# A nanobody against a TRAM domain-containing protein

We begin with a nanobody of 112 residues, modelled with all three CDR loops against the strands and neighbouring loops of its target, a TRAM domain-containing protein from a viral metagenome.

The starting design: EVQLVESGGGLVQAGGSLRLSCVASGITSLSPLGAWYRQPPGNERDWVATIFDDDTDYADSVKGRFTVSRDNAKNTLYLQMNSLEPEDTATYYCWDILREIWGQGTLVTVSS

The target: MKGDRIQVRAIRGKEGSIVSRLPDGKIVLFSKIDPLSANIKINDVVEGEIMYDTSKYIVLKPNTIISTTEPILLEGQLHLDADGSAFVNIEENSINEYRGAIEDGKKVRVEI

Every structure and binding effect here came from a prediction model, and none was measured. Residues are numbered sequentially along each chain, not by an antibody scheme.

In the middle of the site lay the target's L29, a hydrophobic strand residue met by the binder's L33 from CDR1, F52 from CDR2 and L98 from CDR3. On one side, the binder's D53 and D54 faced target K14, and its framework N72 hydrogen-bonded to target E15. On the other, CDR3 ran along the target loop from S31 to I33 and reached target Y52. Each mutant was made from the best design so far, which we will call the working design, and compared with it.

## The edges of the site and CDR2

Binding to the target under P32F/E100D was predicted to be about the same. In CDR1, proline had only grazed target S17 and L29, whereas phenylalanine rested against target E15 and S17. In CDR3, the shorter aspartate still touched target I33 but lost the hydrogen bond to target Y52, which the binder's W95 now contacted. Gains and losses may have cancelled, and neither swap was kept.

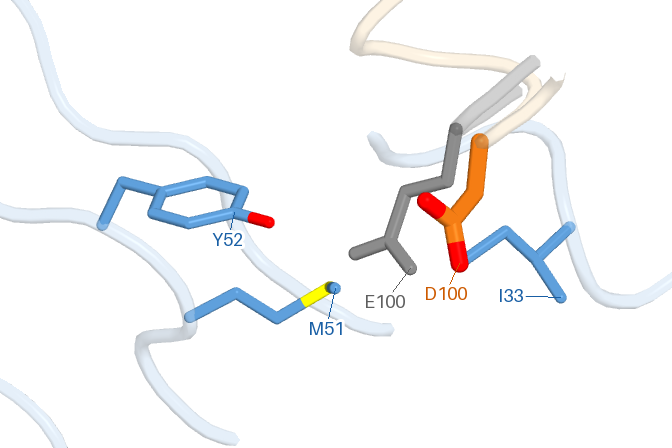
E100D beside target I33, M51 and Y52, with the old side chain in gray, the new one in orange and target residues in blue. Dashes in these pictures mark polar contacts in a single prediction; the text follows the consensus of the predictions, so the two can differ.

Predicted binding after F52V was reduced. The CDR2 phenylalanine had covered target I27 and L29, and with valine the nanobody could not be placed reliably. Valine was probably too short to reach that hydrophobic surface, and the starting design stayed.

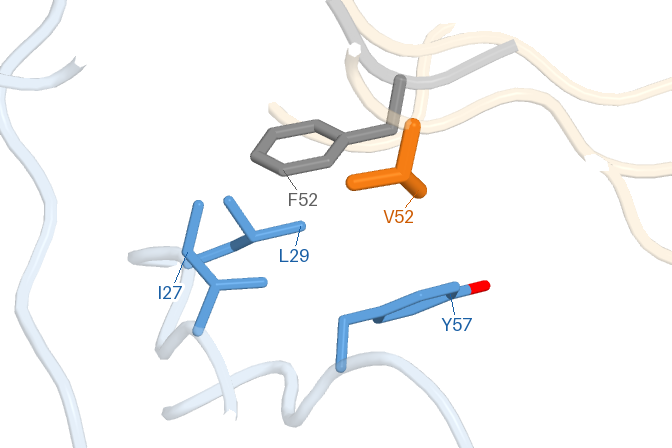
F52V with target I27, L29 and Y57.

For modelled binding, D53W was highly beneficial. The aspartate had touched target K14 while sitting near the like charge of target E15. Tryptophan spread across target G13, K14, V19 and I27, so it plausibly both relieved repulsion and buried hydrophobic surface. Nearby, binder F52 gained contact with target Y57, and binder D55 formed a salt bridge with target K56. This became the working design.

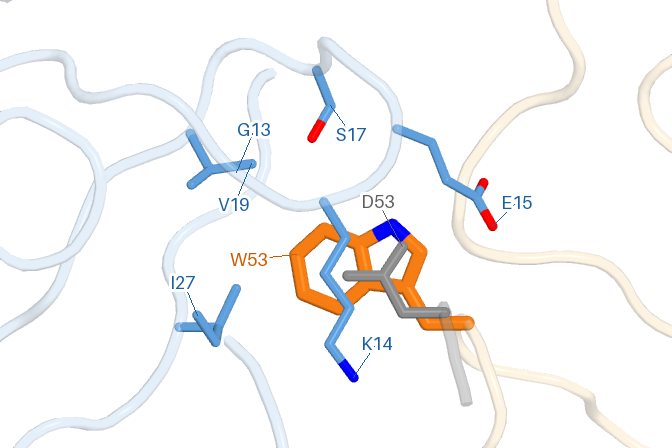
D53W among target G13, K14, E15, V19 and I27.

The D55G mutant was expected to bind far less strongly than the working design. Glycine removed the CDR2 side chain that had leaned on target K56 and paired with its charge, and no dependable pose emerged. The missing salt bridge, a looser loop, or both could account for that.

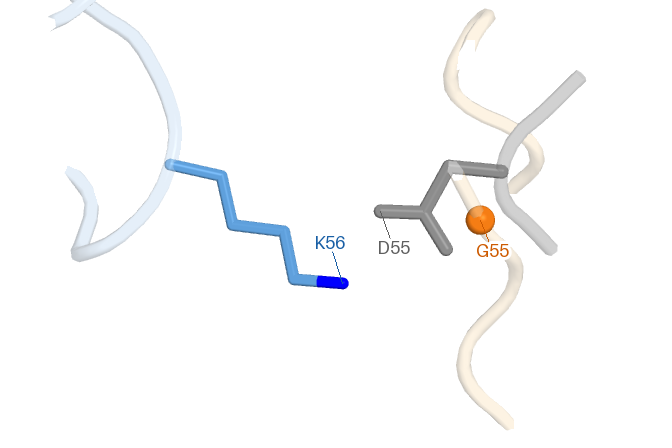
D55G opposite target K56.

In predicted binding, W53N/T56V fell far short of the working design. Asparagine replaced the broad ring over target V19 and I27, while valine replaced a CDR2 threonine that had only brushed target K56. The complex became uncertain. We might suspect the lost tryptophan, but this pair did not separate the two swaps.

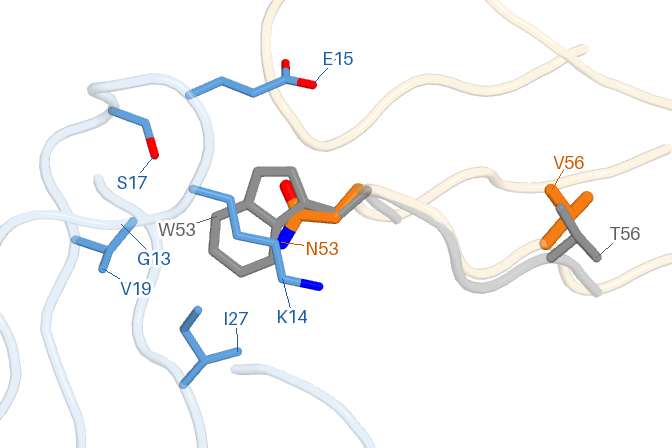
W53N/T56V, with target residues including K14, E15, V19 and I27.

Computed binding under D55Y was severely impaired. Tyrosine offered plenty of surface but no negative charge for target K56, and the nanobody found no convincing placement. Since a tiny residue and a large one had both fared badly, the charge looked like the important feature.

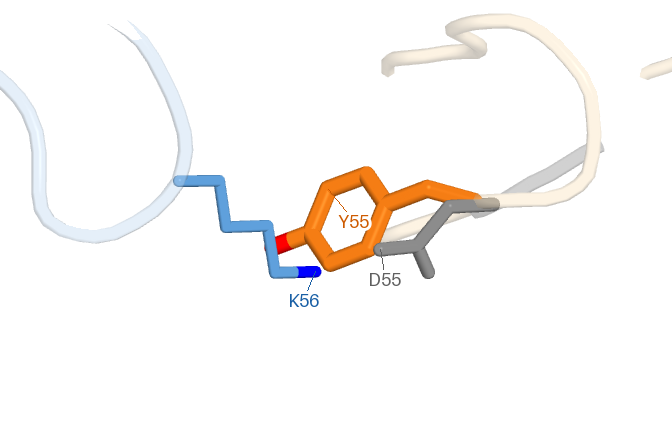
D55Y laid onto the earlier design's pose, next to target K56.

## CDR1 and CDR3 around the target's L29

After P32V, predicted binding was essentially unchanged. In the working design this CDR1 proline lay against target L29, and valine did the same. One small nonpolar side chain apparently stood in for another, and the proline was retained.

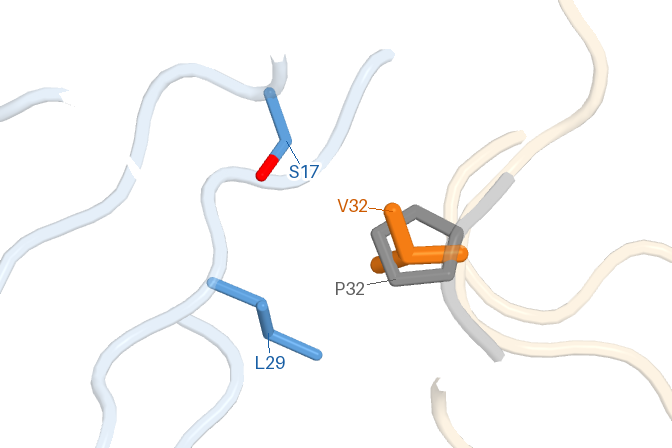
P32V near target S17 and L29.

For expected binding, L98M was strongly detrimental. The CDR3 leucine had nestled against target L29, K32 and V59, with a hydrogen bond between its backbone and that of K32. Methionine kept most of this and added a backbone hydrogen bond to target S31, but lost V59. A flexible, unbranched chain seemed to fill this spot less well than leucine's forked tip.

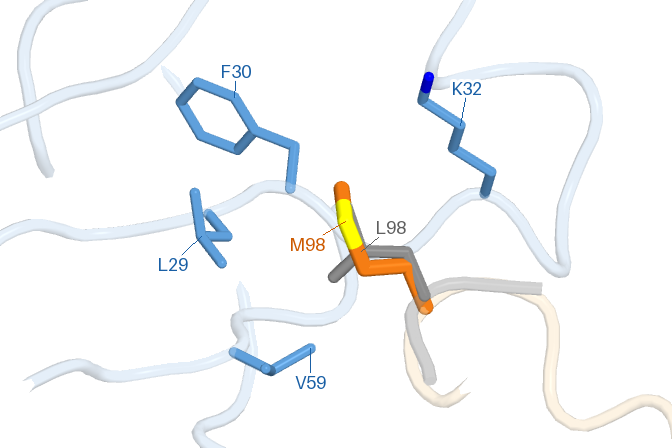
L98M amid target L29, F30, K32 and V59.

The L98R mutant was predicted to bind much more weakly than the working design. It gave no trustworthy pose to inspect. Still, arginine would have brought a positive charge between the hydrophobic L29 and V59 of the target, close to its positive K32, which was probably a poor match.

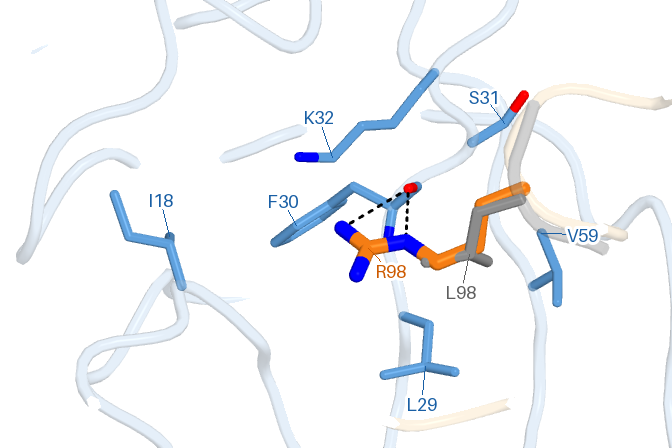
L98R with target I18, L29, F30, S31, K32 and V59.

Modelled binding of I97Y lagged far behind the working design. This CDR3 isoleucine had made only glancing contact with target Y52 and Y57, yet with tyrosine the binding mode was unresolved. Such light contacts did not explain the loss, though the larger ring may have lacked room.

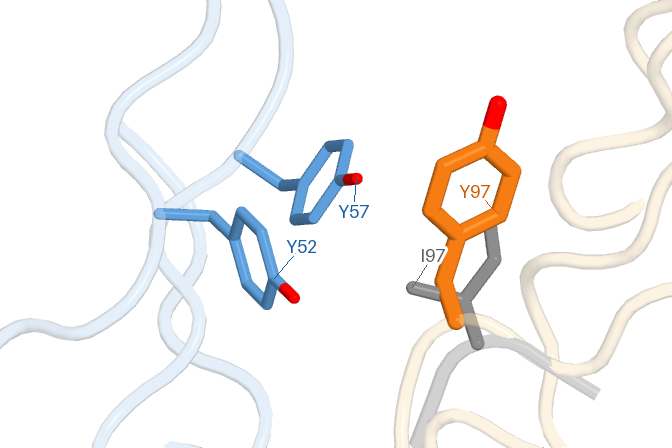
I97Y alongside target Y52 and Y57.

Binding under L98V was predicted to be badly impaired. Valine was hydrophobic and branched too, but one carbon shorter, and no reliable complex formed. It presumably could not extend from the CDR3 backbone to target L29 and V59 as leucine had.

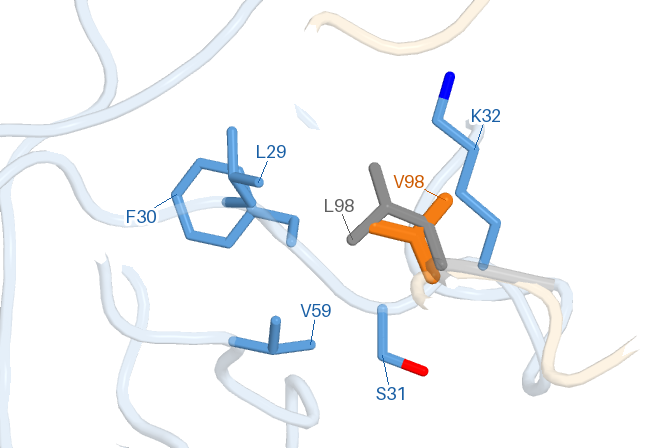
L98V facing target L29, F30, S31, K32 and V59.

After L33M, computed binding was reduced. Methionine in CDR1 touched target L29 and Y57 just as leucine had, and the binder even gained packing of W53 on target L29 and of E100 on target Y52. The contacts therefore left the decline unexplained. One possibility was the cost of holding a more flexible chain still.

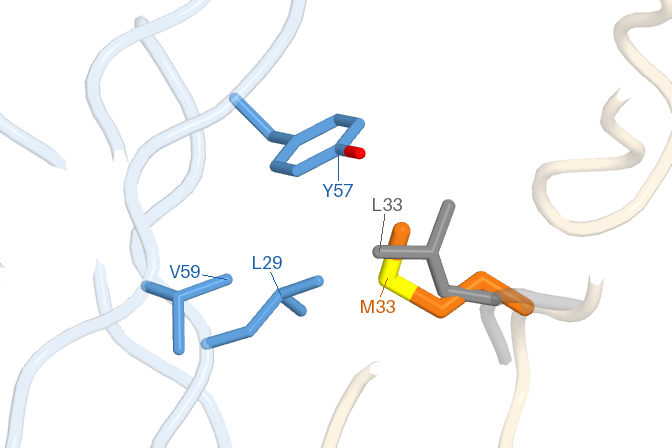
L33M against target L29, Y57 and V59.

For predicted binding, D55R/L98F was very damaging. Arginine put a positive charge where aspartate had paired with target K56, and phenylalanine put a rigid ring where leucine had fitted against target L29 and V59. No pose could be trusted, and either swap might have been responsible. The working design still carried only D53W.

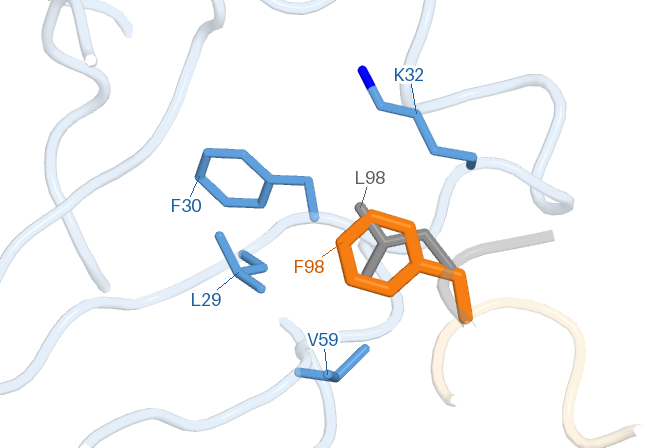
The L98F swap with target L29, F30, K32 and V59.

## The strand face and its flanks

The F52L mutant was predicted to bind far more strongly than the working design. Phenylalanine had contacted target I27, L29, K56 and Y57, whereas leucine kept just L29 and Y57. Binder W53 gained contact with target E15 and binder I97 with target Y52, while binder N72 lost its hydrogen bond to target E15. Leucine perhaps supplied the reach that valine lacked, while letting its neighbours settle better than the ring had. The swap was carried forward.

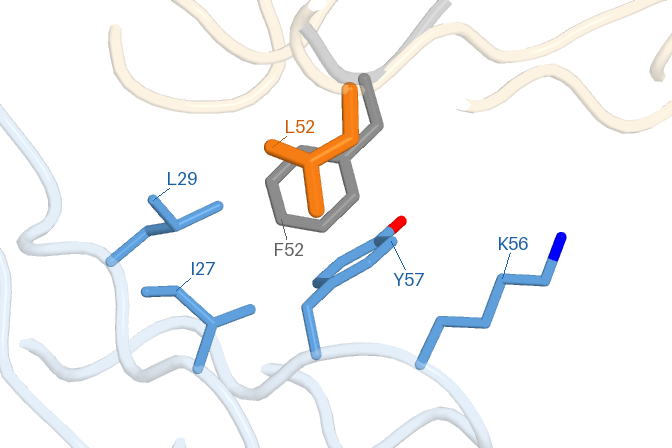
F52L among target I27, L29, K56 and Y57.

In modelled binding, G34L/E100N outperformed the working design. Binder position 34, in CDR1, had no lasting target contact before or after. In CDR3, asparagine stayed against target I33 but gave up the hydrogen bond to target Y52. The binder's N72 regained its hydrogen bond to target E15, its R70 lost a salt bridge to that residue, and its D55 stopped packing against target K56 while keeping the charge pair. These shifts offered no clear explanation, and neither swap could be credited alone. Both joined the working design.

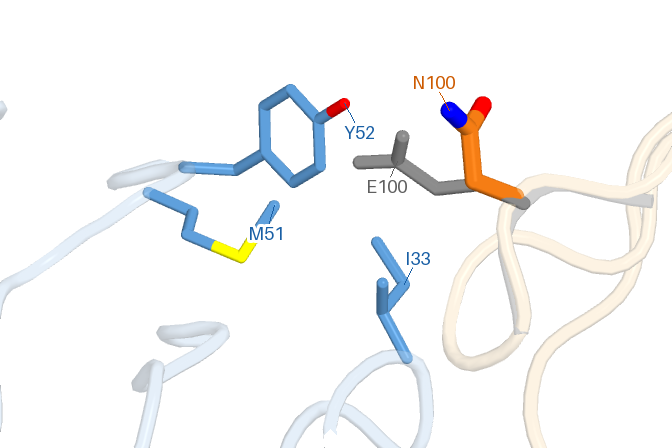
The E100N swap beside target I33, M51 and Y52.

Expected binding under W53H was sharply impaired. Tryptophan had by now spanned target K14, E15, V19, I27 and L29, but histidine held only K14. Binder D55 also lost its salt bridge to target K56, although binder D57 now touched that lysine. The smaller, more polar ring apparently could not cover the hydrophobic patch.

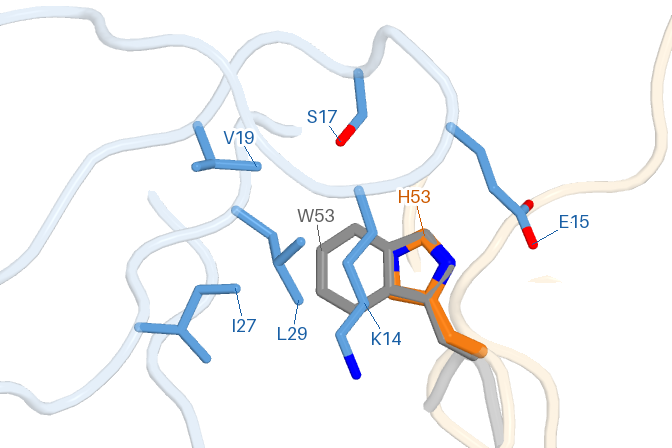
W53H over target K14, E15, V19, I27 and L29.

After L98Y, predicted binding was greatly reduced. Leucine had joined side-chain contact at target L29 and V59 with backbone hydrogen bonds to target S31 and K32. With tyrosine, the nanobody's position was left in doubt. A bulky ring with a polar tip probably did not fit that space.

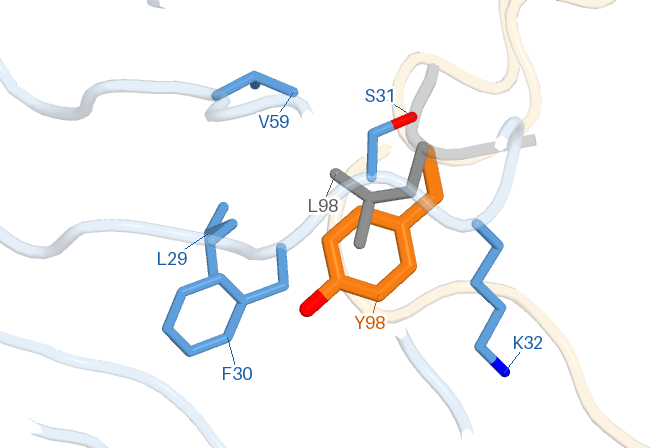
L98Y near target L29, F30, S31, K32 and V59.

For computed binding, L33T was highly detrimental. Threonine still met target L29 but lost leucine's contact with target Y57. Being shorter and partly polar, it was likely a poorer cover for this surface.

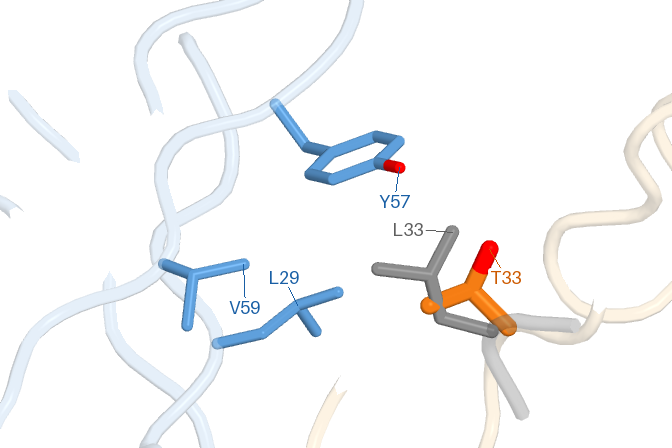
L33T with target L29, Y57 and V59.

The L98A mutant was expected to bind far less strongly than the working design. Alanine preserved the backbone hydrogen bonds to target S31 and K32 but lost contact with target L29 and V59, while binder P32 picked up contact with target L29. The backbone bonds, it seemed, could not make up for the missing hydrophobic side chain.

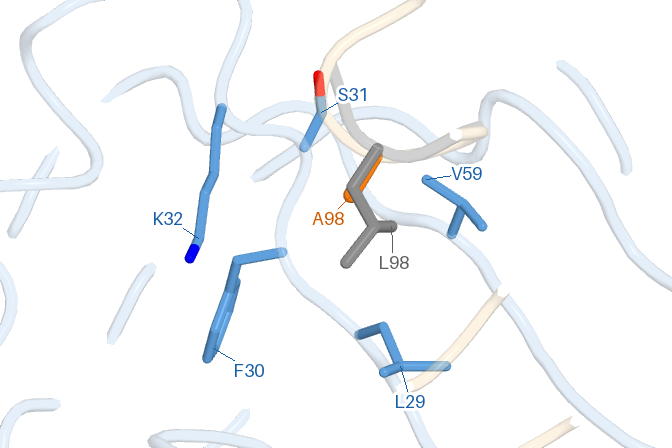
L98A opposite target L29, F30, S31, K32 and V59.

## The interface as a whole

The best design overall carried G34L/F52L/D53W/E100N, and its predicted binding was far better than that of the starting design, with a confidently modelled interface.

Its sequence: EVQLVESGGGLVQAGGSLRLSCVASGITSLSPLLAWYRQPPGNERDWVATILWDDTDYADSVKGRFTVSRDNAKNTLYLQMNSLEPEDTATYYCWDILRNIWGQGTLVTVSS

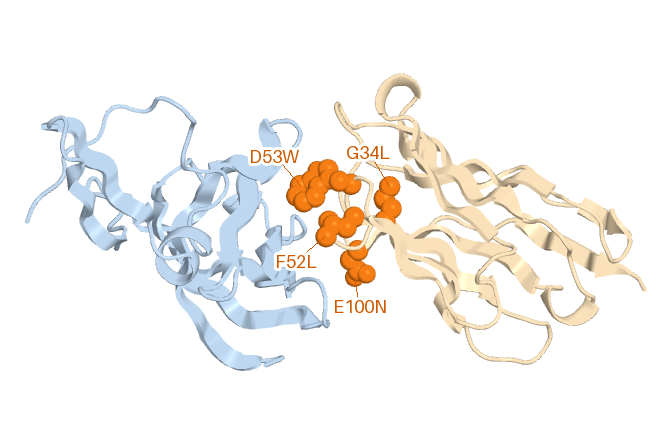
The final complex, with the target in pale blue, the binder in pale orange and the side chains changed from the start as orange spheres.

So what did this target want? The predictions favored a closely fitted hydrophobic cover over its L29, built from binder leucines at 33, 52 and 98. Position 98 accepted none of the replacements tried, and its leucine reached target V59 while its backbone bonded to the target loop. At binder position 52, leucine beat phenylalanine, which beat valine. At 33, leucine beat both methionine and threonine.

Beside that core, the predictions favored a binder tryptophan at 53, stretching from target K14 across V19 and I27, and an aspartate at 55 to pair with target K56. Leucine at binder position 34 and asparagine at 100 were favored as a pair, while position 32 tolerated change.

They argued against a smaller polar residue at binder position 53, loss of the negative charge at 55, tyrosine at 97, and shorter, bulkier, unbranched or charged replacements at 98. On this surface, they favored hydrophobic side chains of matching length and shape, flanked by a complementary charge.